Researcher: The target is 2,4-dihydroxyhept-2-ene-1,7-dioic acid aldolase from Alphaproteobacteria, possibly just one domain of it. The site lies across several strands and the loop at its C-terminal end. The binder is a nanobody, numbered sequentially rather than by an antibody scheme.

Target: MSQTTAIVATKNASRYLQQLCKHFAHKVEVEFTRAEGTVTLPFGTCRLSADPEHLSMSGASEADNLPRLERFLENHLARFAFRENPTIEWQRSI

Starting nanobody: QVQLQESGGGLVQPGGSLRLSCSASGSALYIAYMGWYRQALGKQRELVANIFAGGVAFYIDSVKGRFTISRDNAKNMVYLQMNSLKPEDTAVYFCNAVALPRPRSSRISNYWGQGTQVTVSS

Predicted complex (target, then binder):
């Protein structure tokens, strides 16, 4: 089990978290609040955490699936954050 | 820069308990999560548990129901309560933190402690 993390500085973190989680809520298993979210995919688990200035995103999966989780989160965040167009830098813990 | 210091490792019998602690010191804009990894002899380091600043925890399946992670954000501390320990839990346990060290940066960094040995043996 491997993990990757990105932190995005934004004042819209809760909005983006909720938009992403709502988008997937009827497609896959999702639980969320305004501040925390978990999206369970067949190839791994994504977790999101929002505070007033940060959106934190992490993915946990087998190592071969980490790029897939990273692209999943990047692509969907880009839809909701198109005006900010934030730079997303992933850091793998291992 | 963040420095991590672990404590609480040791030798216990199977079925015993240990509580690991990790303190984070230094400067960082934001510590997104803290957690624990372990490395058994001859194996790769693996995630055990982590916890976001908001308190949402993740555990690998082999420790669910036995280990509990908690976090004190005011003190920048993370704890791992390890109950019902088994010989296969024997490893060096490393504290990990993922943080933004500087304002207005999306660049994050991983920080690691030196590790603390946990040995579960009769």
């Amino acid at each position: 089990m491997s993990q990757t993390t990105a932190i995005v500085a934004t004042k819209n973190a809760s909005r983006y978290l909720q938009q992403l989680c709502k988008h997937f809520a009827h497609k896959v298993e999702v639980e969320f609040t305004r501040a925390e979210g978990t999206v369970t995919l067949p190839f791994g688990t994504c977790r999101l955490s929002a505070d007033p200035e940060h959106l934190s995103m992490s993915g946990a999966s087998e190592a071969d699936n980490l790029p897939r989780l990273e692209r999943f989160l990047e692509n969907h965040l880009a839809r909701f954050a198109f005006r900010e167009n934030p730079t997303i830098e992933w850091q793998r813990s291992i | 820069q963040v420095q991590l210091q672990e404590s609480g490792g040791g030798l216990v019998q199977p079925g015993g308990s240990l509580r690991l602690s990790c303190s984070a010191s230094g400067s960082a804009l934001y510590i997104a999560y803290m957690g624990w990894y372990r490395q058994a002899l001859g194996k790769q380091r693996e995630l055990v548990a982590n916890i976001f600043a908001g308190g949402v925890a993740f555990y690998i399946d082999s420790v669910k129901g036995r280990f509990t992670i908690s976090r004190d954000n005011a003190k920048n501390m993370v704890y791992l309560q390890m109950n019902s320990l088994k010989p296969e839990d024997t490893a060096v346990y490393f504290c990990n933190a993922v943080a933004l060290p500087r304002p207005r940066s999306s660049r994050i960094s991983n920080y690691w402690g030196q590790g603390t040995q946990v040995t579960v043996s009769s």

Modeller: All structures and binding effects here are computed and would need testing in the laboratory. Changes are always in the nanobody, and each design is compared with the reference, the best so far.

Researcher: Take proline in place of Ile108 and tyrosine in place of Ser109, in CDR3. Gain, loss or neutral?

Modeller: A large predicted gain, and both carry forward. Pro108 keeps target Ile7 and Gln91 and trades Thr5 for Ala6, while Tyr109 grazes Gln91. The binder's Arg107 now meets target Glu89, though its Tyr33 loses a hydrogen bond to Ser93. Proline may stiffen the loop usefully, but neither change is isolated.

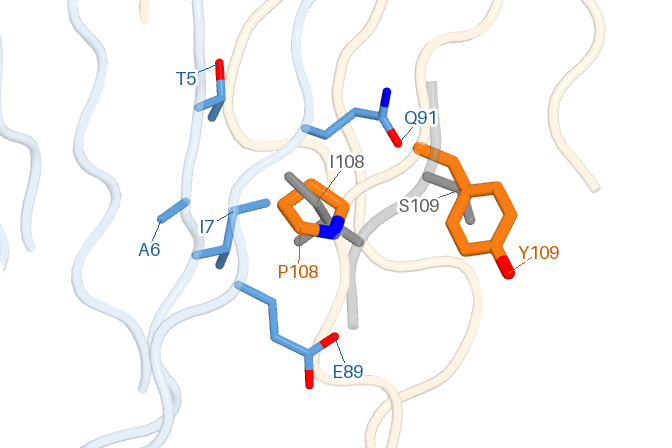
Pro108 and Tyr109 near target Ala6, Ile7 and Gln91, with old side chains gray, new ones orange and target residues blue. Only one of the repeated predictions is pictured each time, with dashes for its possible hydrogen bonds; the text follows the consensus of the predictions, so the two can differ.

Researcher: Is glutamine in place of Asn110, in CDR3, an improvement or a regression?

Modeller: A predicted regression. The longer amide keeps the hydrogen bond to target Ser93 and reaches Gln91, but loses the bond to the Arg92 backbone, which may be the cost.

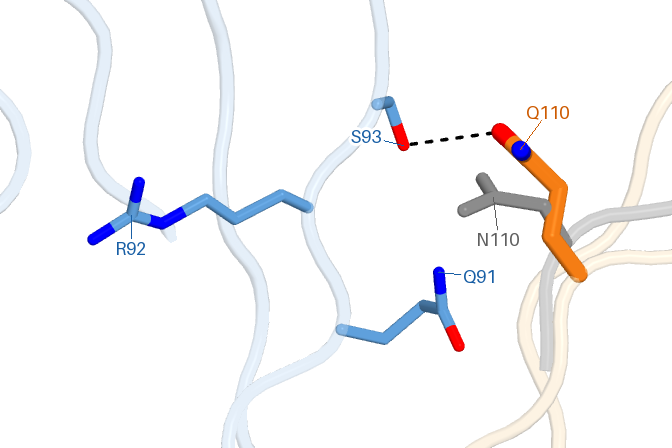
Glutamine in place of Asn110, with target Gln91, Arg92 and Ser93.

Researcher: True or false: lysine in place of CDR1's Tyr33, with asparagine in place of both Ser106 and Tyr109, weakens binding.

Modeller: True, sharply, in the prediction, and no reliable complex emerges. Tyr33 hydrogen-bonds to target Gln3 and Thr5 in the reference, and Ser106 to Glu89, but no single change can be blamed.

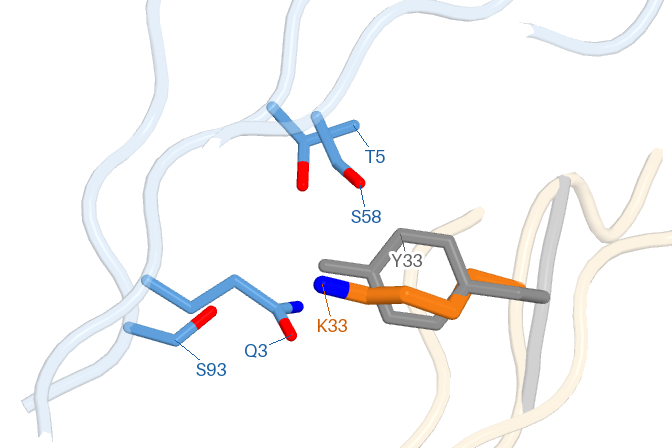
Lysine in place of Tyr33, laid onto the reference pose near target Gln3 and Thr5.

Researcher: How would you label threonine in place of Ser106?

Modeller: Neutral for predicted binding, so serine stays. Both offer a hydroxyl that hydrogen-bonds to target Glu89.

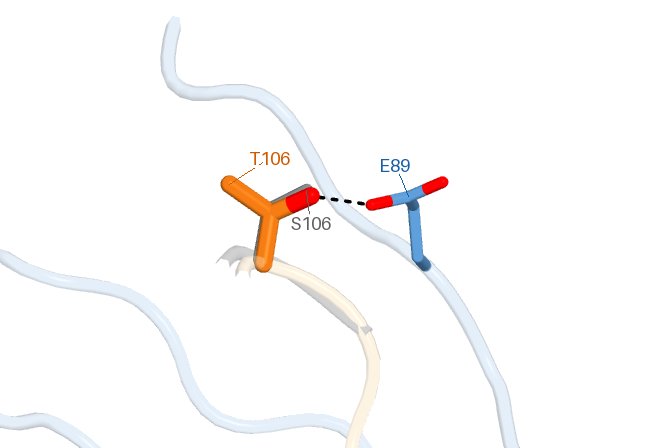
Threonine in place of Ser106, beside target Glu89.

Researcher: Tryptophan in place of Tyr30, leucine in place of Ser106 and arginine in place of Pro108: better or worse?

Modeller: Worse, as modelled, and the pose shifts. Trp30, in CDR1, keeps target His54 but loses Ile7 and a hydrogen bond to Ser56. Leu106 rests on Thr87 and cannot hydrogen-bond to Glu89. Arg108 bonds to Thr5, Gln91 and the Glu89 backbone, apparently without making up for the losses.

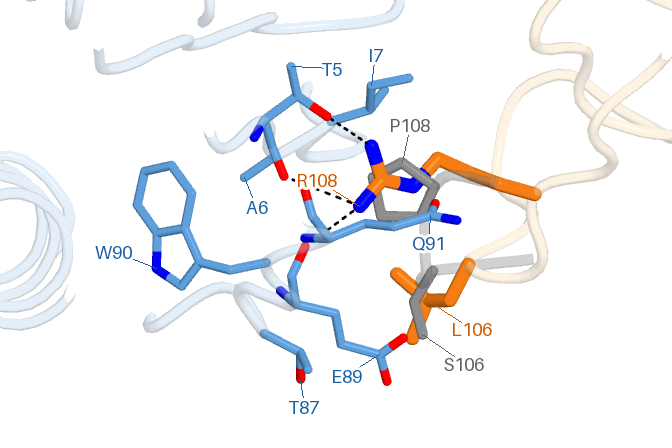
Arg108 and Leu106 near target Thr5, Thr87, Glu89 and Gln91.

Researcher: Does binding weaken with asparagine in place of Val56, lysine in place of Arg107 and glutamine in place of Asn110?

Modeller: No, predicted binding barely shifts, and the reference stands. Asn56, in CDR2, adds hydrogen bonds to target Thr38 and the neighbouring strand at Arg47, and Lys107 bonds to the Trp90 backbone. These may offset Gln110's lost bond to Arg92.

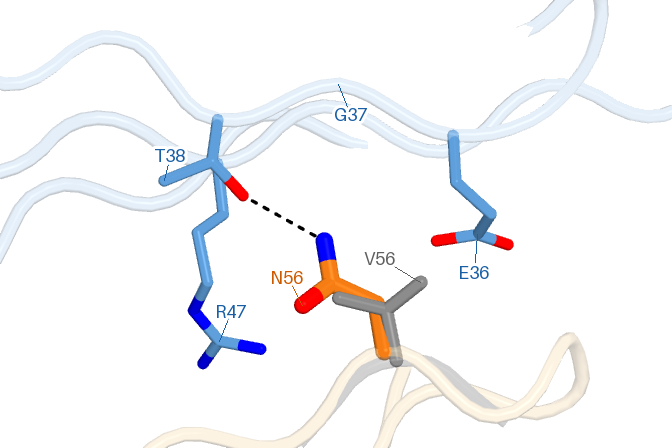
Asparagine in place of Val56, with target Glu36, Thr38 and Arg47.

Researcher: Gain, loss or neutral for isoleucine in place of Leu100 and alanine in place of Pro108, in CDR3?

Modeller: A predicted loss. Both still touch target Ile7, but Ala108 gives up Ala6 and Gln91, and binder residues 106 and 107 let go of Glu89. Perhaps the proline ring holds that stretch in position.

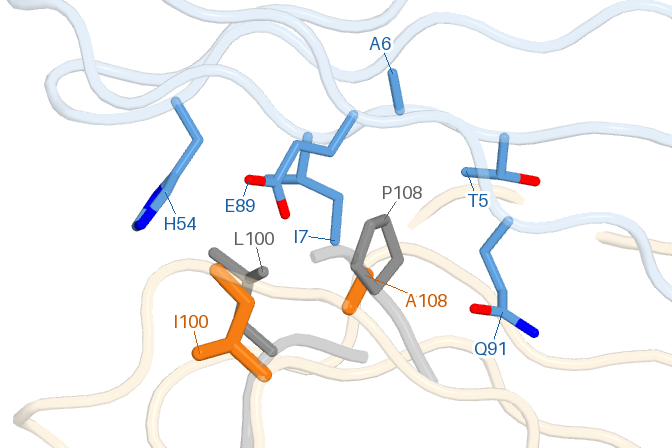
Ala108 and Ile100 near target Ala6, Ile7, Glu89 and Gln91.

Researcher: Are glutamine in place of Phe58 and tyrosine in place of Asn110 an improvement or a regression?

Modeller: A large predicted regression, with no dependable pose. In the reference, CDR2's Phe58 lies against target Thr45, Arg47 and Ala60, and Asn110 bonds to Arg92 and Ser93. Losing the first ring or crowding the second site could explain it.

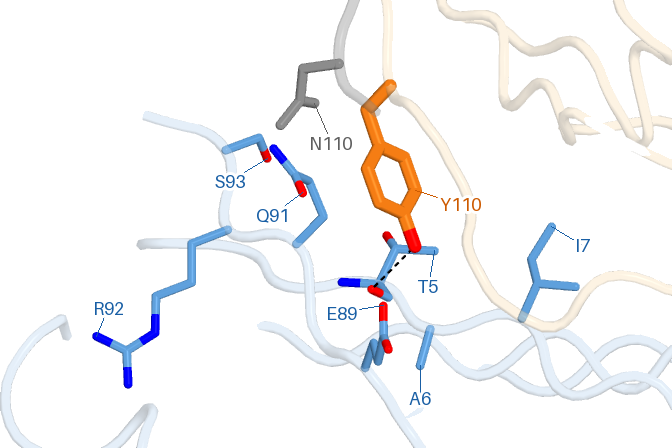
Tyrosine in place of Asn110, near target Gln91, Arg92 and Ser93.

Researcher: True or false: phenylalanine in place of Leu100 makes a weaker binder.

Modeller: True, much weaker by prediction, and the binding position becomes uncertain. Leucine sits against target Ile7, where a rigid aromatic ring probably fits poorly.

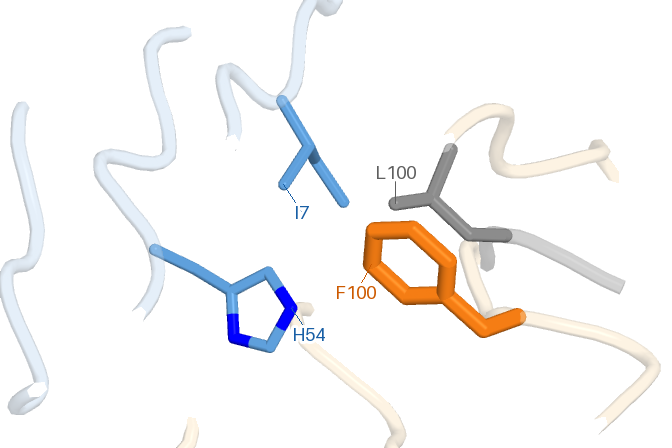
Phenylalanine in place of Leu100, near target Ile7 and His54.

Researcher: What label goes to methionine in place of both Phe52 and Leu100, with serine in place of Phe58?

Modeller: A computed loss. Met100 keeps target Ile7. In CDR2, Met52 keeps Arg47 but trades Leu48 and Ser49 for Ser56 and Ser58, and the new serine only brushes Arg47. Flat rings may cover this sheet better.

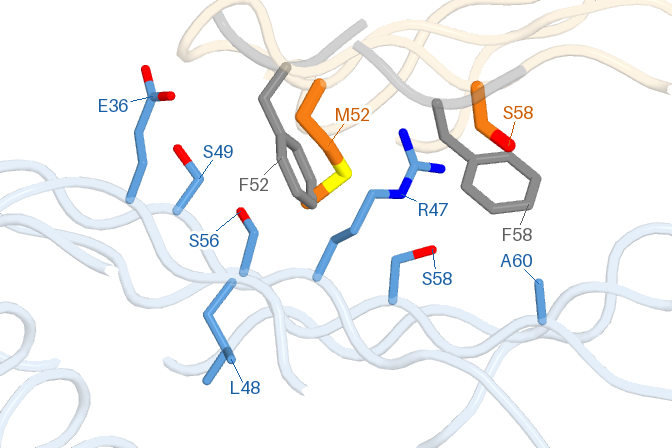
Methionine in place of Phe52 and serine in place of Phe58, near target Arg47, Leu48 and Ser49.

Researcher: Do isoleucine in place of Val98 and arginine in place of Ala99, in CDR3, help or hurt?

Modeller: They are predicted to hurt greatly, leaving no credible pose. In the reference, Val98 rests on target Thr5 and Ala99 just reaches Ile7. Either enlargement could be responsible.

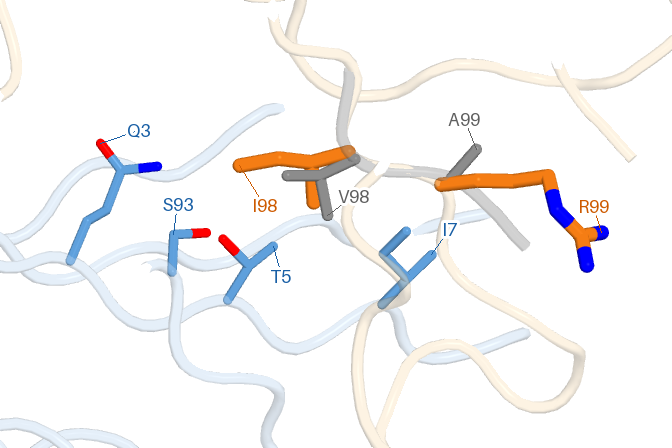
Ile98 and Arg99, laid onto the reference pose near target Thr5 and Ile7.

Researcher: Does leucine in place of Ala99 weaken binding?

Modeller: Yes, severely in the model, with no settled complex. Leucine is uncharged, so size may be the trouble beside target Ile7.

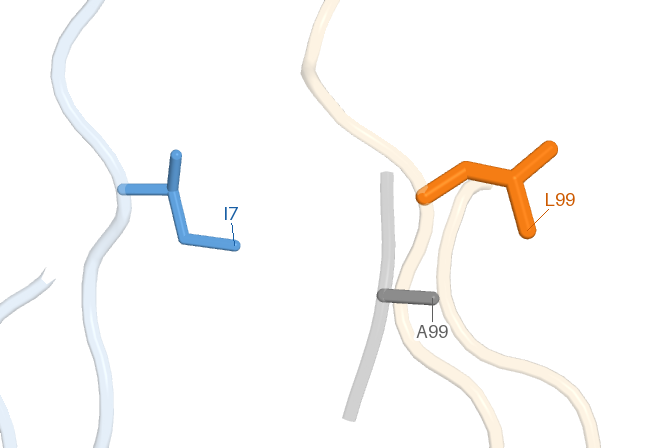
Leucine in place of Ala99, near target Ile7.

Researcher: And tryptophan in place of Ala99: gain, loss or neutral?

Modeller: A large predicted loss, again without a trustworthy pose. Alanine's faint contact with target Ile7 hardly explains this, so its small size may matter to the loop's own shape.

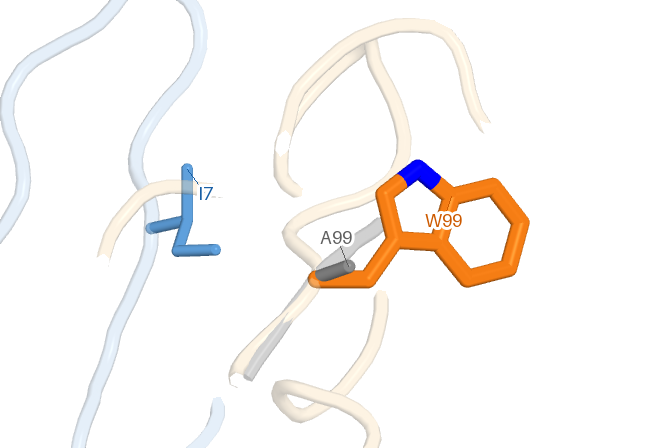
Tryptophan in place of Ala99, laid onto the reference pose near target Ile7.

Researcher: Is phenylalanine in place of Val56 an improvement or a regression?

Modeller: A predicted improvement, and the new reference. Phe56 keeps target Glu36, extends over Gly37 and Arg47, and makes a backbone hydrogen bond to Arg47. Glycine's lack of a side chain probably leaves room for the ring.

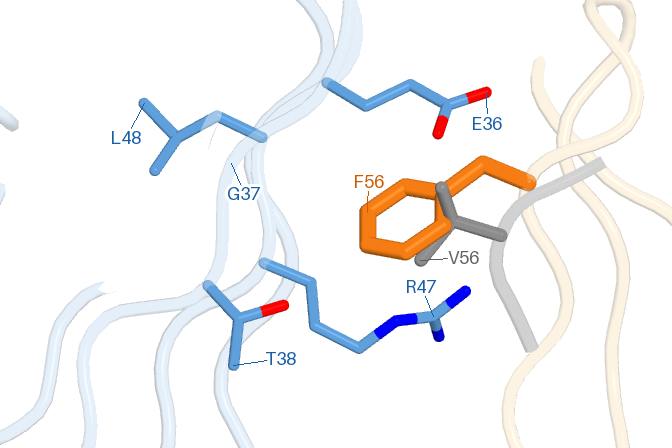
Phenylalanine in place of Val56, with target Glu36, Gly37 and Arg47.

Researcher: True or false: proline in place of Phe56 weakens binding.

Modeller: True, as computed. Contacts with target Glu36 and Arg47 survive, backbone bond included, but Gly37 is uncovered, suggesting that the aromatic ring's reach matters. The binder's Tyr30 also loses its bond to target Asp51.

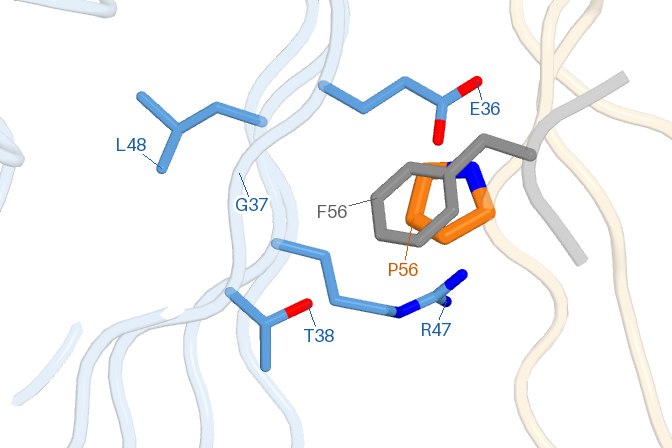
Proline in place of Phe56, with target Glu36, Gly37 and Arg47.

Researcher: How do you label glycine in place of Arg104, lysine in place of Arg107 and glutamine in place of Asn110?

Modeller: A predicted gain, and all three carry forward. Lys107 stays on target Glu89 and bonds to the Trp90 backbone. Gln110 again trades the Arg92 bond for contact with Gln91. Neither residue at CDR3 position 104 steadily touches the target, and glutamine alone is unfavorable in the earlier design, so contacts don't fully explain this.

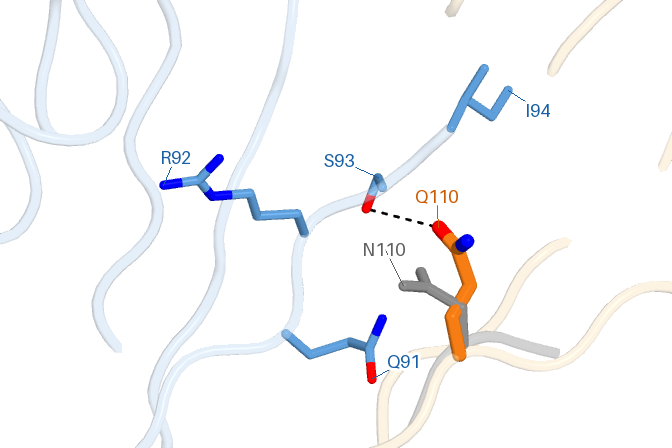
Glutamine in place of Asn110, with target Gln91, Arg92 and Ser93.

Researcher: Better or worse with methionine in place of Tyr30, isoleucine in place of Phe58 and histidine in place of Ser106?

Modeller: Far worse, by prediction. Met30 keeps target Ile7 and His54 but has no hydroxyl for Asp51. Ile58 leaves Arg47, and His106 loses the bond to Glu89. The binder's Tyr33 and Asn50 also lose hydrogen bonds, so the damage may be cumulative.

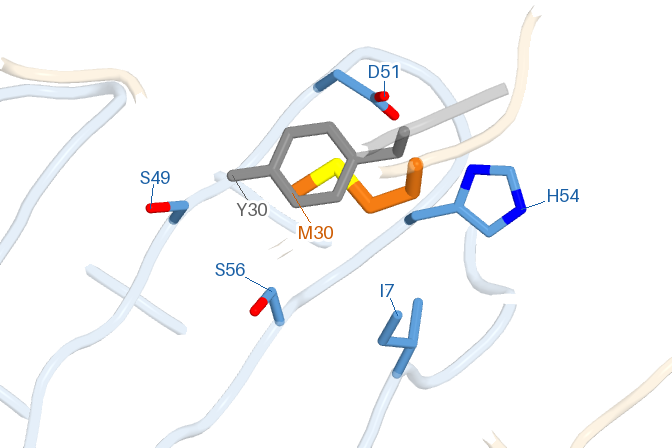
Methionine in place of Tyr30 near target Ile7, Asp51 and His54, with the old binder laid onto the new pose.

Researcher: True or false: leucine in place of Tyr33 and isoleucine in place of Val98 weaken binding.

Modeller: False, predicted binding strengthens, and both are kept. Leu33 gives up the hydrogen bond to target Thr5, only skimming it, Gln3 and Ser58. Ile98 stays on Thr5, and the binder's Phe52 gains target Ser58. The contacts leave the gain largely unexplained, but they follow a tolerated Ile98, which points to Arg99 as the earlier problem.

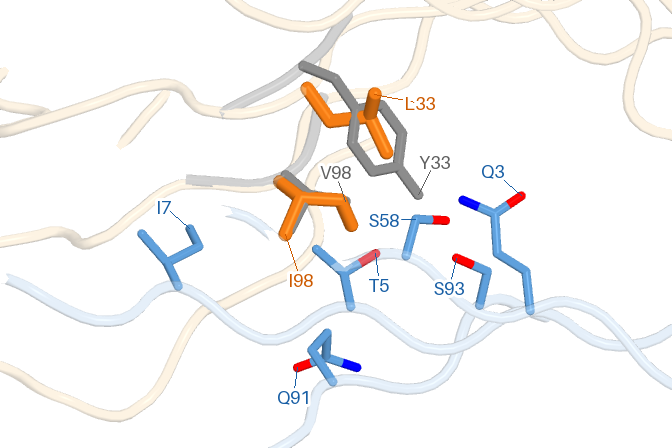
Ile98 and Leu33 near target Gln3, Thr5 and Ser58.

Researcher: Which design is best overall, and what does this target want?

Modeller: That last one, predicted to bind far better than the start, with a confidently modelled interface.

Final nanobody: QVQLQESGGGLVQPGGSLRLSCSASGSALYIALMGWYRQALGKQRELVANIFAGGFAFYIDSVKGRFTISRDNAKNMVYLQMNSLKPEDTAVYFCNAIALPRPGSSKPYQYWGQGTQVTVSS

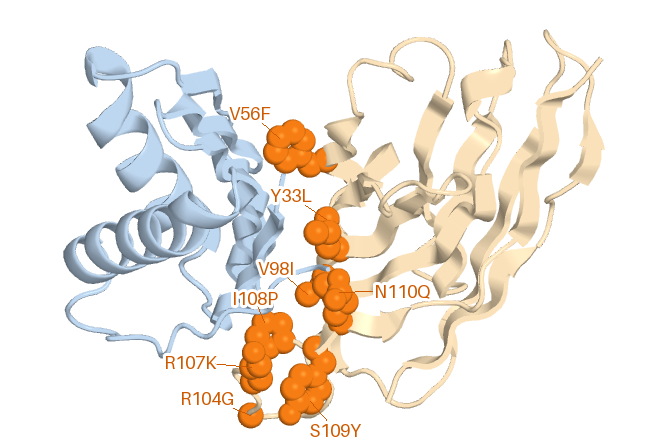
The final complex, target pale blue and binder pale orange, with side chains that differ from the start as orange spheres.

Modeller: The predictions favor aromatic rings at binder positions 52, 56 and 58 around target Arg47, with the clearest evidence for Phe56, and Asn50 hydrogen-bonding to that arginine. Near target Thr5 and Ile7, they favor nonpolar Ala32, Ile98, Leu100 and Pro108, plus Tyr30, whose hydroxyl reaches Asp51. Along the target's C-terminal loop, they favor a small hydroxyl at 106 for Glu89, Lys107 for the Trp90 backbone and an amide at 110 for Ser93. Several of these preferences rest on combined changes. The predictions argue against enlarging Ala99, putting phenylalanine at 100 or stripping the CDR2 rings.